Mutating a minibinder against a Vibrio YhcH/YjgK/YiaL family protein

An aspartate in a helical stretch of the target, a YhcH/YjgK/YiaL family protein from Vibrio, is the landmark of this site. The starting design, a 65-residue minibinder, gathers both hydroxyl groups and nonpolar side chains around it. The structures and binding effects described here may be plausible, but all are computed and none is measured.

Target sequence: MIIATVSRLSHDKEFGDIIRLVLEQDLEQMPSGMNKIKGDDVFVNRIRGAARSLADSQAEIHRDYVDIHLALTTKETLGFAVEPASSLFMTEQYFDNDCELKTNIVHEQFITLEPHQYCVFYPSEWHRPMIQVGSEEEWVDKVVIKVRASIL

Starting binder: MLTEEERKEFIEFLRKDKAVPSIAELDDDEAFDKLSKYQGKPVSELYKEFKELGLKGFLRSLYKS

The predicted pose of the binder on its target:
Amino acid sequence: MIIATVSRLSHDKEFGDIIRLVLEQDLEQMPSGMNKIKGDDVFVNRIRGAARSLADSQAEIHRDYVDIHLALTTKETLGFAVEPASSLFMTEQYFDNDCELKTNIVHEQFITLEPHQYCVFYPSEWHRPMIQVGSEEEWVDKVVIKVRASIL
Amino acid sequence: MLTEEERKEFIEFLRKDKAVPSIAELDDDEAFDKLSKYQGKPVSELYKEFKELGLKGFLRSLYKS
């Protein structure tokens, strides 16, 4: 799990070029949902929507893709667990559409990304995106860049 | 636009499955508005996805980023 900022993208040897390529797209006009960048190896989920309370949320985990959560014009609060899921969990679960869900994760911690900050979650790392902090509705304007782990 | 029957079907599903737990405390219009804001999509599009994906597929799509 990595927390970083676009202003230091040249220091991100693994993802810096991919993130720069995505930022060169017209993200404001990009339709919500899935947008291919390099076939199925690199794609973007363009997300616009209200953040959710913890009670209305679930944590997610992936097997085959790395997640890069990048805040665009709004902040985003995410939960995560530092400890990876067990090898047994990763091999025994089906991962329908490269995803498993869980209501509660052990030792969950929280971060708030400001615009142009990003967070990298590798396969096996639990995370809970788009968390509402406080009682007021929070709008989220973001991308999730999906990178097939096997090409890294 | 959803028909009255479509609205009944969709709201019953949302409340029964606890997909969005806070929805159970809202009236139908407020529940649909909240779901629409969470997904960033109009209710008519979300209902279409529900019918296409089925119960389990739609539930997974609510939280997948």

That aspartate is Asp56. The binder's Val20 and Pro21 rest against it, while Ser22 and Tyr38 hydrogen-bond to it. Binder helix 3 also meets the target loop from Ala50 to Arg52, and helix 5 and the tail reach toward the target's Glu60, Cys99 and Leu101. Each variant is made from, and compared with, the best design so far, the incumbent.

S36I replaces a serine in binder helix 3 that has no steady contact with the target. This variant is predicted to be a weaker binder than the incumbent and is set aside. It cannot be placed reliably on the target, and the contacts do not explain why.

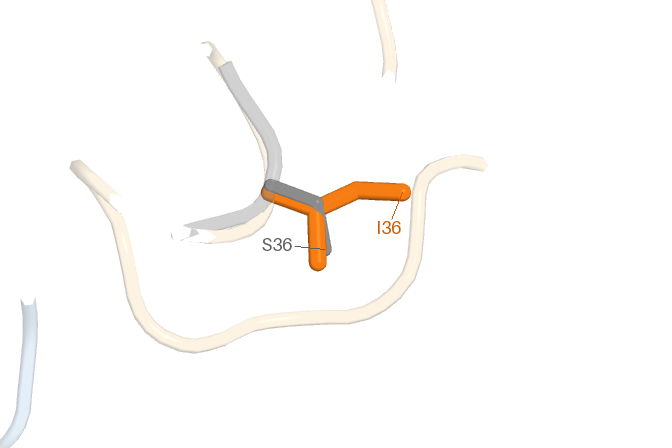
S36I, with the old side chain gray and the new one orange; target residues, blue in these close-ups, are too distant to appear here. In every panel, a dashed line is a polar contact in that particular model; the description keeps to bonds found in a majority of the models.

S22D changes the helix 2 serine that hydrogen-bonds to target Asp56 through both backbone and side chain. Compared with the incumbent, the binder carrying it shows a large loss of predicted affinity. No dependable bound arrangement emerges, probably because a hydroxyl donor has become a carboxylate facing another carboxylate.

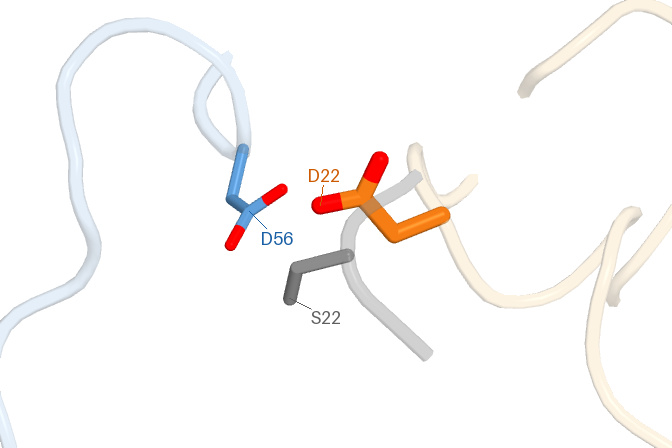
S22D beside target Asp56.

Y38W alters the helix 3 tyrosine that lies against target Ala50, Ala51, Arg52 and Asp56 and hydrogen-bonds to the aspartate. Its computed binding is judged about equivalent, so the incumbent stays. Tryptophan still covers Ala50, Arg52 and Asp56, but the hydrogen bond and the Ala51 contact go, as does the packing by binder Val20 and Pro21. A broader aromatic face may compensate for these losses.

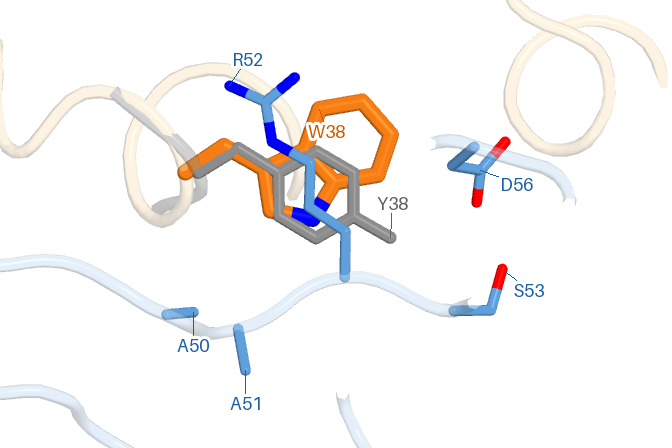
Y38W with target Ala50, Ala51, Arg52, Ser53 and Asp56.

P21R replaces the helix 2 proline that sits against target Ala55 and Asp56. The modelled complex seems far more loosely bound, and the binder's position becomes uncertain. An arginine near an aspartate looks attractive, but the compact ring and constrained backbone of proline may matter more here.

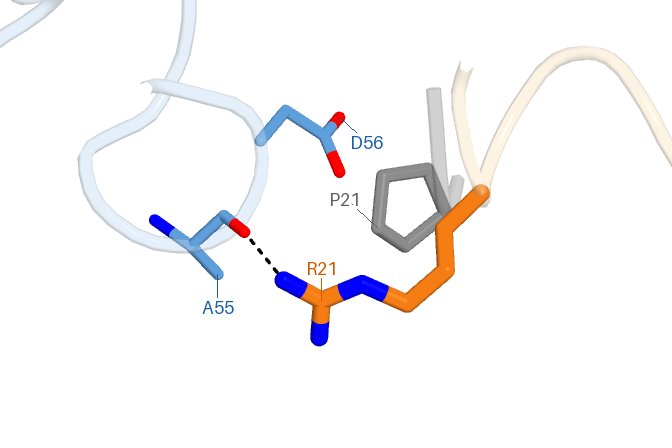
P21R next to target Ala55 and Asp56.

L62D changes a helix 5 leucine whose backbone hydrogen-bonds to target Arg52. The variant is predicted to bind far more weakly than the incumbent and has no well-defined placement. Aspartate could make the same backbone bond, so the leucine side chain may be supporting the binder's own structure.

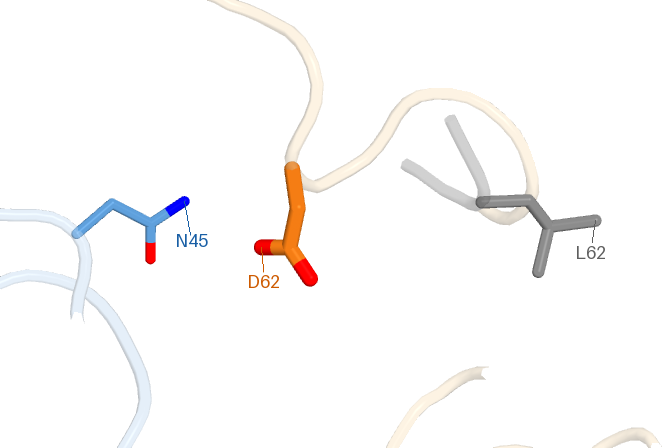
L62D laid onto the earlier design's pose, with target Asn45.

Y38K puts lysine in place of the binder ring that spans target Ala50 to Arg52 and Asp56. Expected affinity falls far below the incumbent's, with no convincing docked arrangement. Lysine could in principle pair with Asp56, but it offers no flat surface and may be repelled by Arg52.

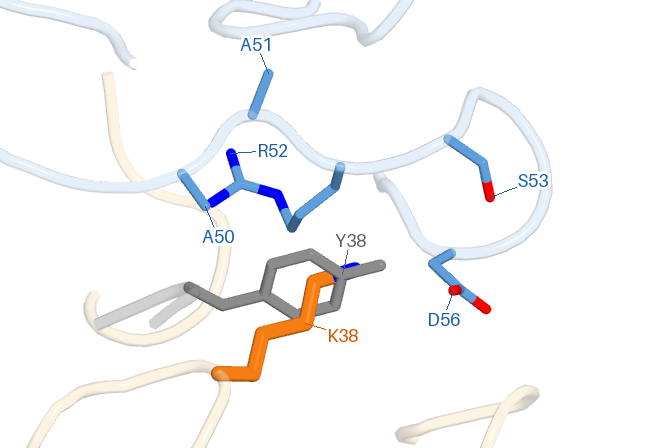
Y38K with target Ala50, Ala51, Arg52, Ser53 and Asp56.

L62R brings a positive charge to binder Leu62, the backbone partner of target Arg52. Its modelled binding is judged far worse than the incumbent's, and its contacts cannot be assigned. Since both charges fare badly, loss of the hydrophobic side chain is the likelier cause.

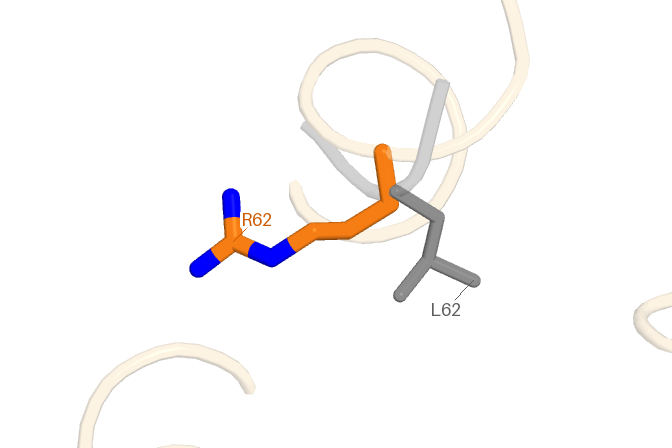
L62R laid onto the earlier design's pose, with no target residue near enough to draw.

K64I changes a lysine in the binder's tail that touches target Cys99 and hydrogen-bonds to the backbone of Asn97. With it, the predicted complex seems more tightly bound, and this variant becomes the incumbent. Ile64 gives up the Asn97 bond but stays against Cys99, while binder Arg60 gains a hydrogen bond to the backbone of target Asp96. The benefit may come from how this end of the binder settles against the target loop.

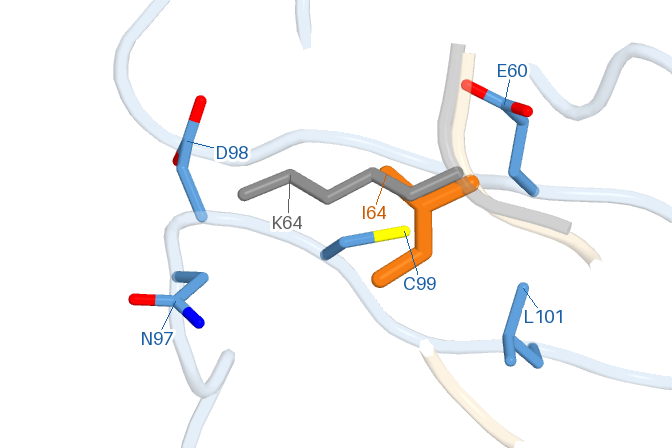
K64I among target Glu60, Asn97, Asp98, Cys99 and Leu101.

Y38R, made with Ile64 in place, replaces a tyrosine that now contacts target Ala50, Arg52 and Asp56 and retains its hydrogen bond to the aspartate. The variant is computed to be a far weaker binder, with no reliable position on the target. A planar guanidinium apparently cannot stand in for an aromatic ring, perhaps because it brings positive charge close to Arg52.

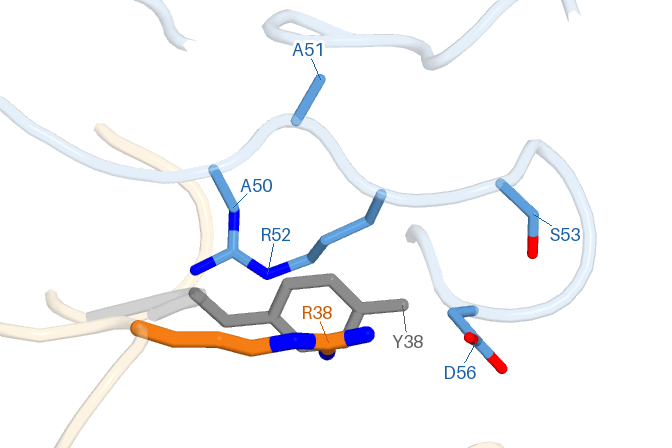
Y38R with target Ala50, Ala51, Arg52, Ser53 and Asp56.

S65I changes the binder's C-terminal serine, which hydrogen-bonds to target Glu60 through backbone and side chain. The binder carrying it shows a gain in predicted affinity and takes over as incumbent, keeping K64I. Ile65 loses the hydroxyl but nestles against target Arg52, Pro129 and Met130, and its backbone bonds to Lys142 as well as Glu60. Binder Tyr38 also gains a backbone hydrogen bond to target Arg52. Covering this largely nonpolar patch probably anchors the tail.

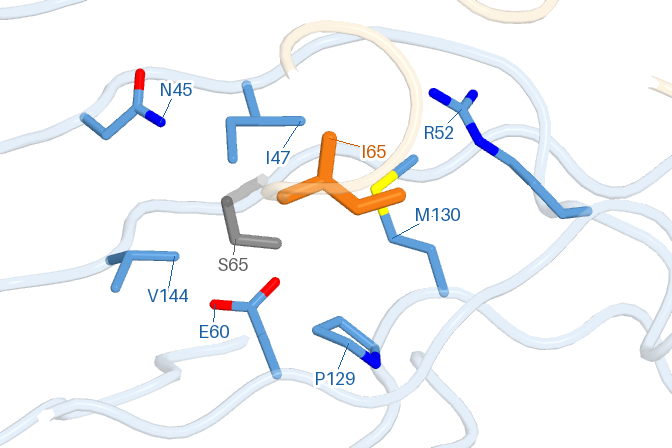
S65I among target Asn45, Ile47, Arg52, Glu60, Pro129, Met130 and Val144.

Y38R is then made in this new background, where the tyrosine lies along target Ala50, Ala51, Arg52 and Asp56 and hydrogen-bonds to Arg52 and Asp56. Its predicted binding is again judged far worse, and its placement is unresolved. The altered tail does not appear to make up for the missing ring.

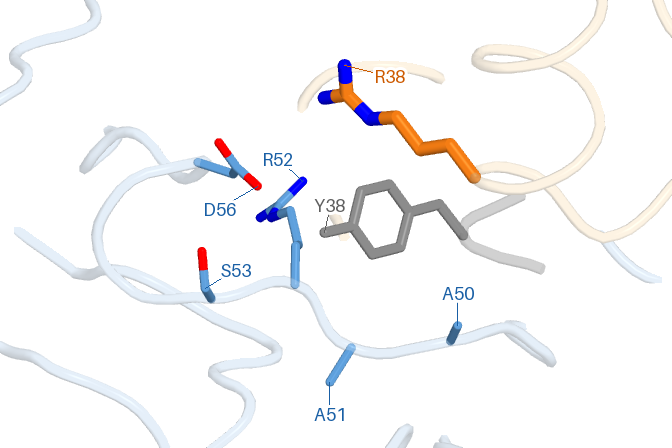
Y38R in the Ile65 background, with target Ala50, Ala51, Arg52, Ser53 and Asp56.

K37D reverses the charge of a helix 3 lysine that rests on target Glu137, forms a salt bridge with it, and makes a backbone-to-backbone hydrogen bond with Ala50. The modelled complex seems far more loosely bound and has no trustworthy geometry. Most likely, attraction to Glu137 has turned into repulsion.

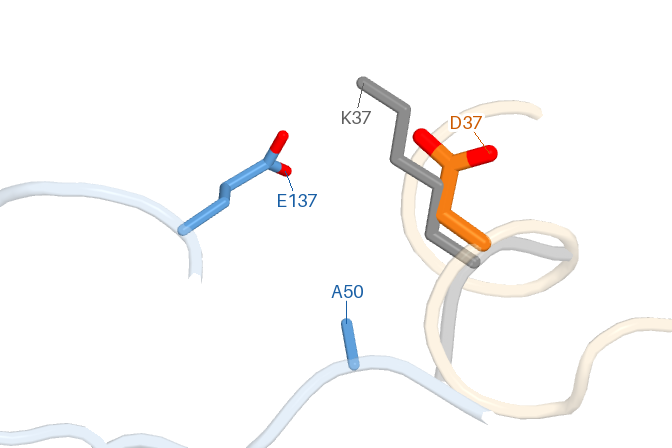
K37D laid onto the earlier design's pose, with target Ala50 and Glu137.

I64R replaces the tail isoleucine, which in the incumbent touches target Cys99 and Leu101. Predicted binding is essentially no different, so Ile64 stays. Arginine keeps the Cys99 contact and restores the bond to the Asn97 backbone, but leaves Leu101 and sits near the like charge of target Lys146. The backbone of binder Ile65 also trades target Lys142 for Asn45. These changes may cancel, which suggests that position 64 need not be hydrophobic.

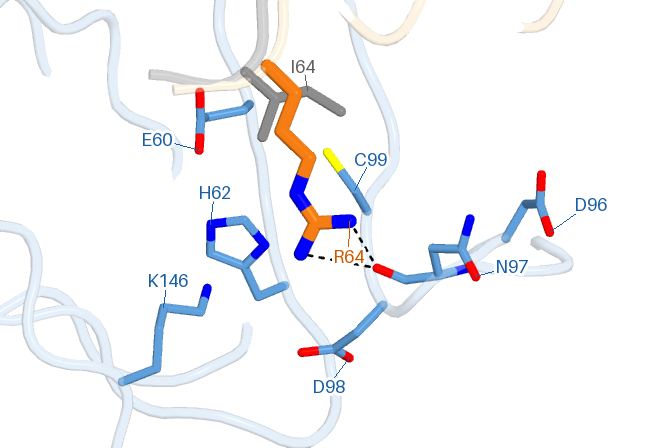
I64R among target Glu60, His62, Asp96, Asn97, Asp98, Cys99 and Lys146.

K37R keeps the charge of the binder lysine that pairs with target Glu137 and bonds through its backbone to Ala50. The binder carrying it shows a gain in computed affinity and becomes the incumbent. Arg37 makes the same kinds of contact, and binder Tyr38 loses its touch on target Ala51, so the contacts alone do not explain the gain. The guanidinium may simply meet the carboxylate with better geometry.

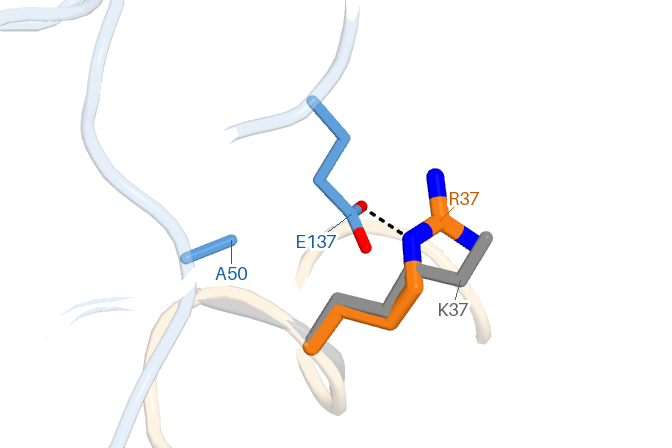
K37R with target Ala50 and Glu137.

Y63H changes the helix 5 tyrosine that leans on target Gln58 and Leu101. Its modelled binding is judged far worse than the incumbent's, and no clear binding mode is found. The smaller, more polar imidazole probably cannot cover the same surface.

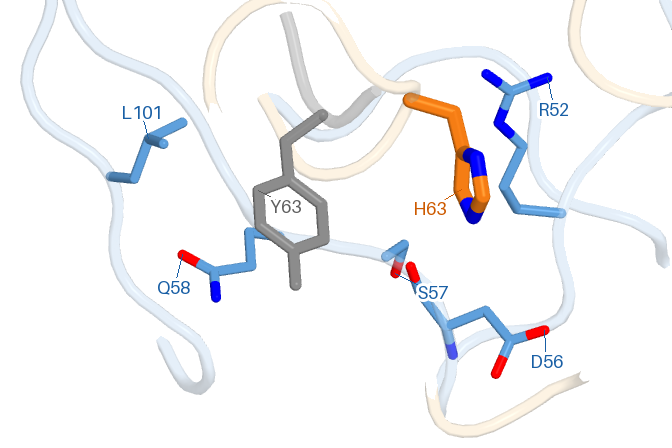
Y63H laid onto the earlier design's pose, with target Arg52, Asp56, Ser57, Gln58 and Leu101.

P21Y puts an aromatic ring where the binder's proline meets target Ala55 and Asp56. The predicted complex seems far more loosely bound. Tyr21 touches Asp56 and hydrogen-bonds to target Arg52, but the binder shifts, so that its Val20, Gln39 and Ile65 lose their contacts with Asp56, Arg52 and Lys142, respectively. As with arginine, a large side chain seems a poor fit for the proline's place.

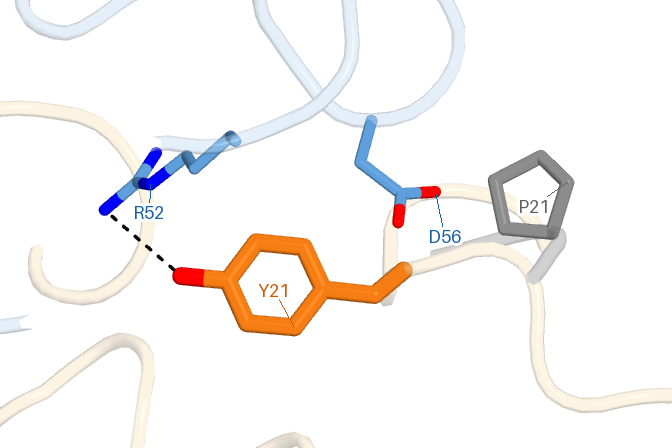
P21Y with target Arg52 and Asp56, the old binder laid onto the new pose.

The best design overall carries K37R, K64I and S65I. It is predicted to bind far better than the starting design, and its interface is modelled with confidence.

Final binder: MLTEEERKEFIEFLRKDKAVPSIAELDDDEAFDKLSRYQGKPVSELYKEFKELGLKGFLRSLYII

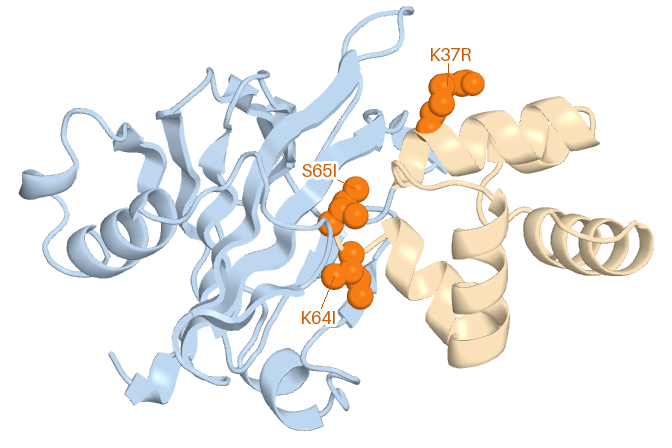
The whole final complex, with the target pale blue, the binder pale orange and the side chains that differ from the start as orange spheres.

For this target, the predictions favor a binder that surrounds Asp56 with neutral groups: a compact proline at binder position 21, a hydrogen-bonding serine at 22, and an aromatic ring at 38, where tyrosine and tryptophan do about equally well. Binder position 37 is best positive, preferably arginine, facing target Glu137. At the binder's C-terminal end, they favor leucine at 62, tyrosine at 63 against target Gln58 and Leu101, isoleucine or arginine at 64 against Cys99, and isoleucine at 65 against Arg52, Pro129 and Met130. They disfavor aspartate at binder positions 22 and 37, bulky residues at 21, positive charge at 38, either charge at 62, histidine at 63 and, less severely, isoleucine at 36.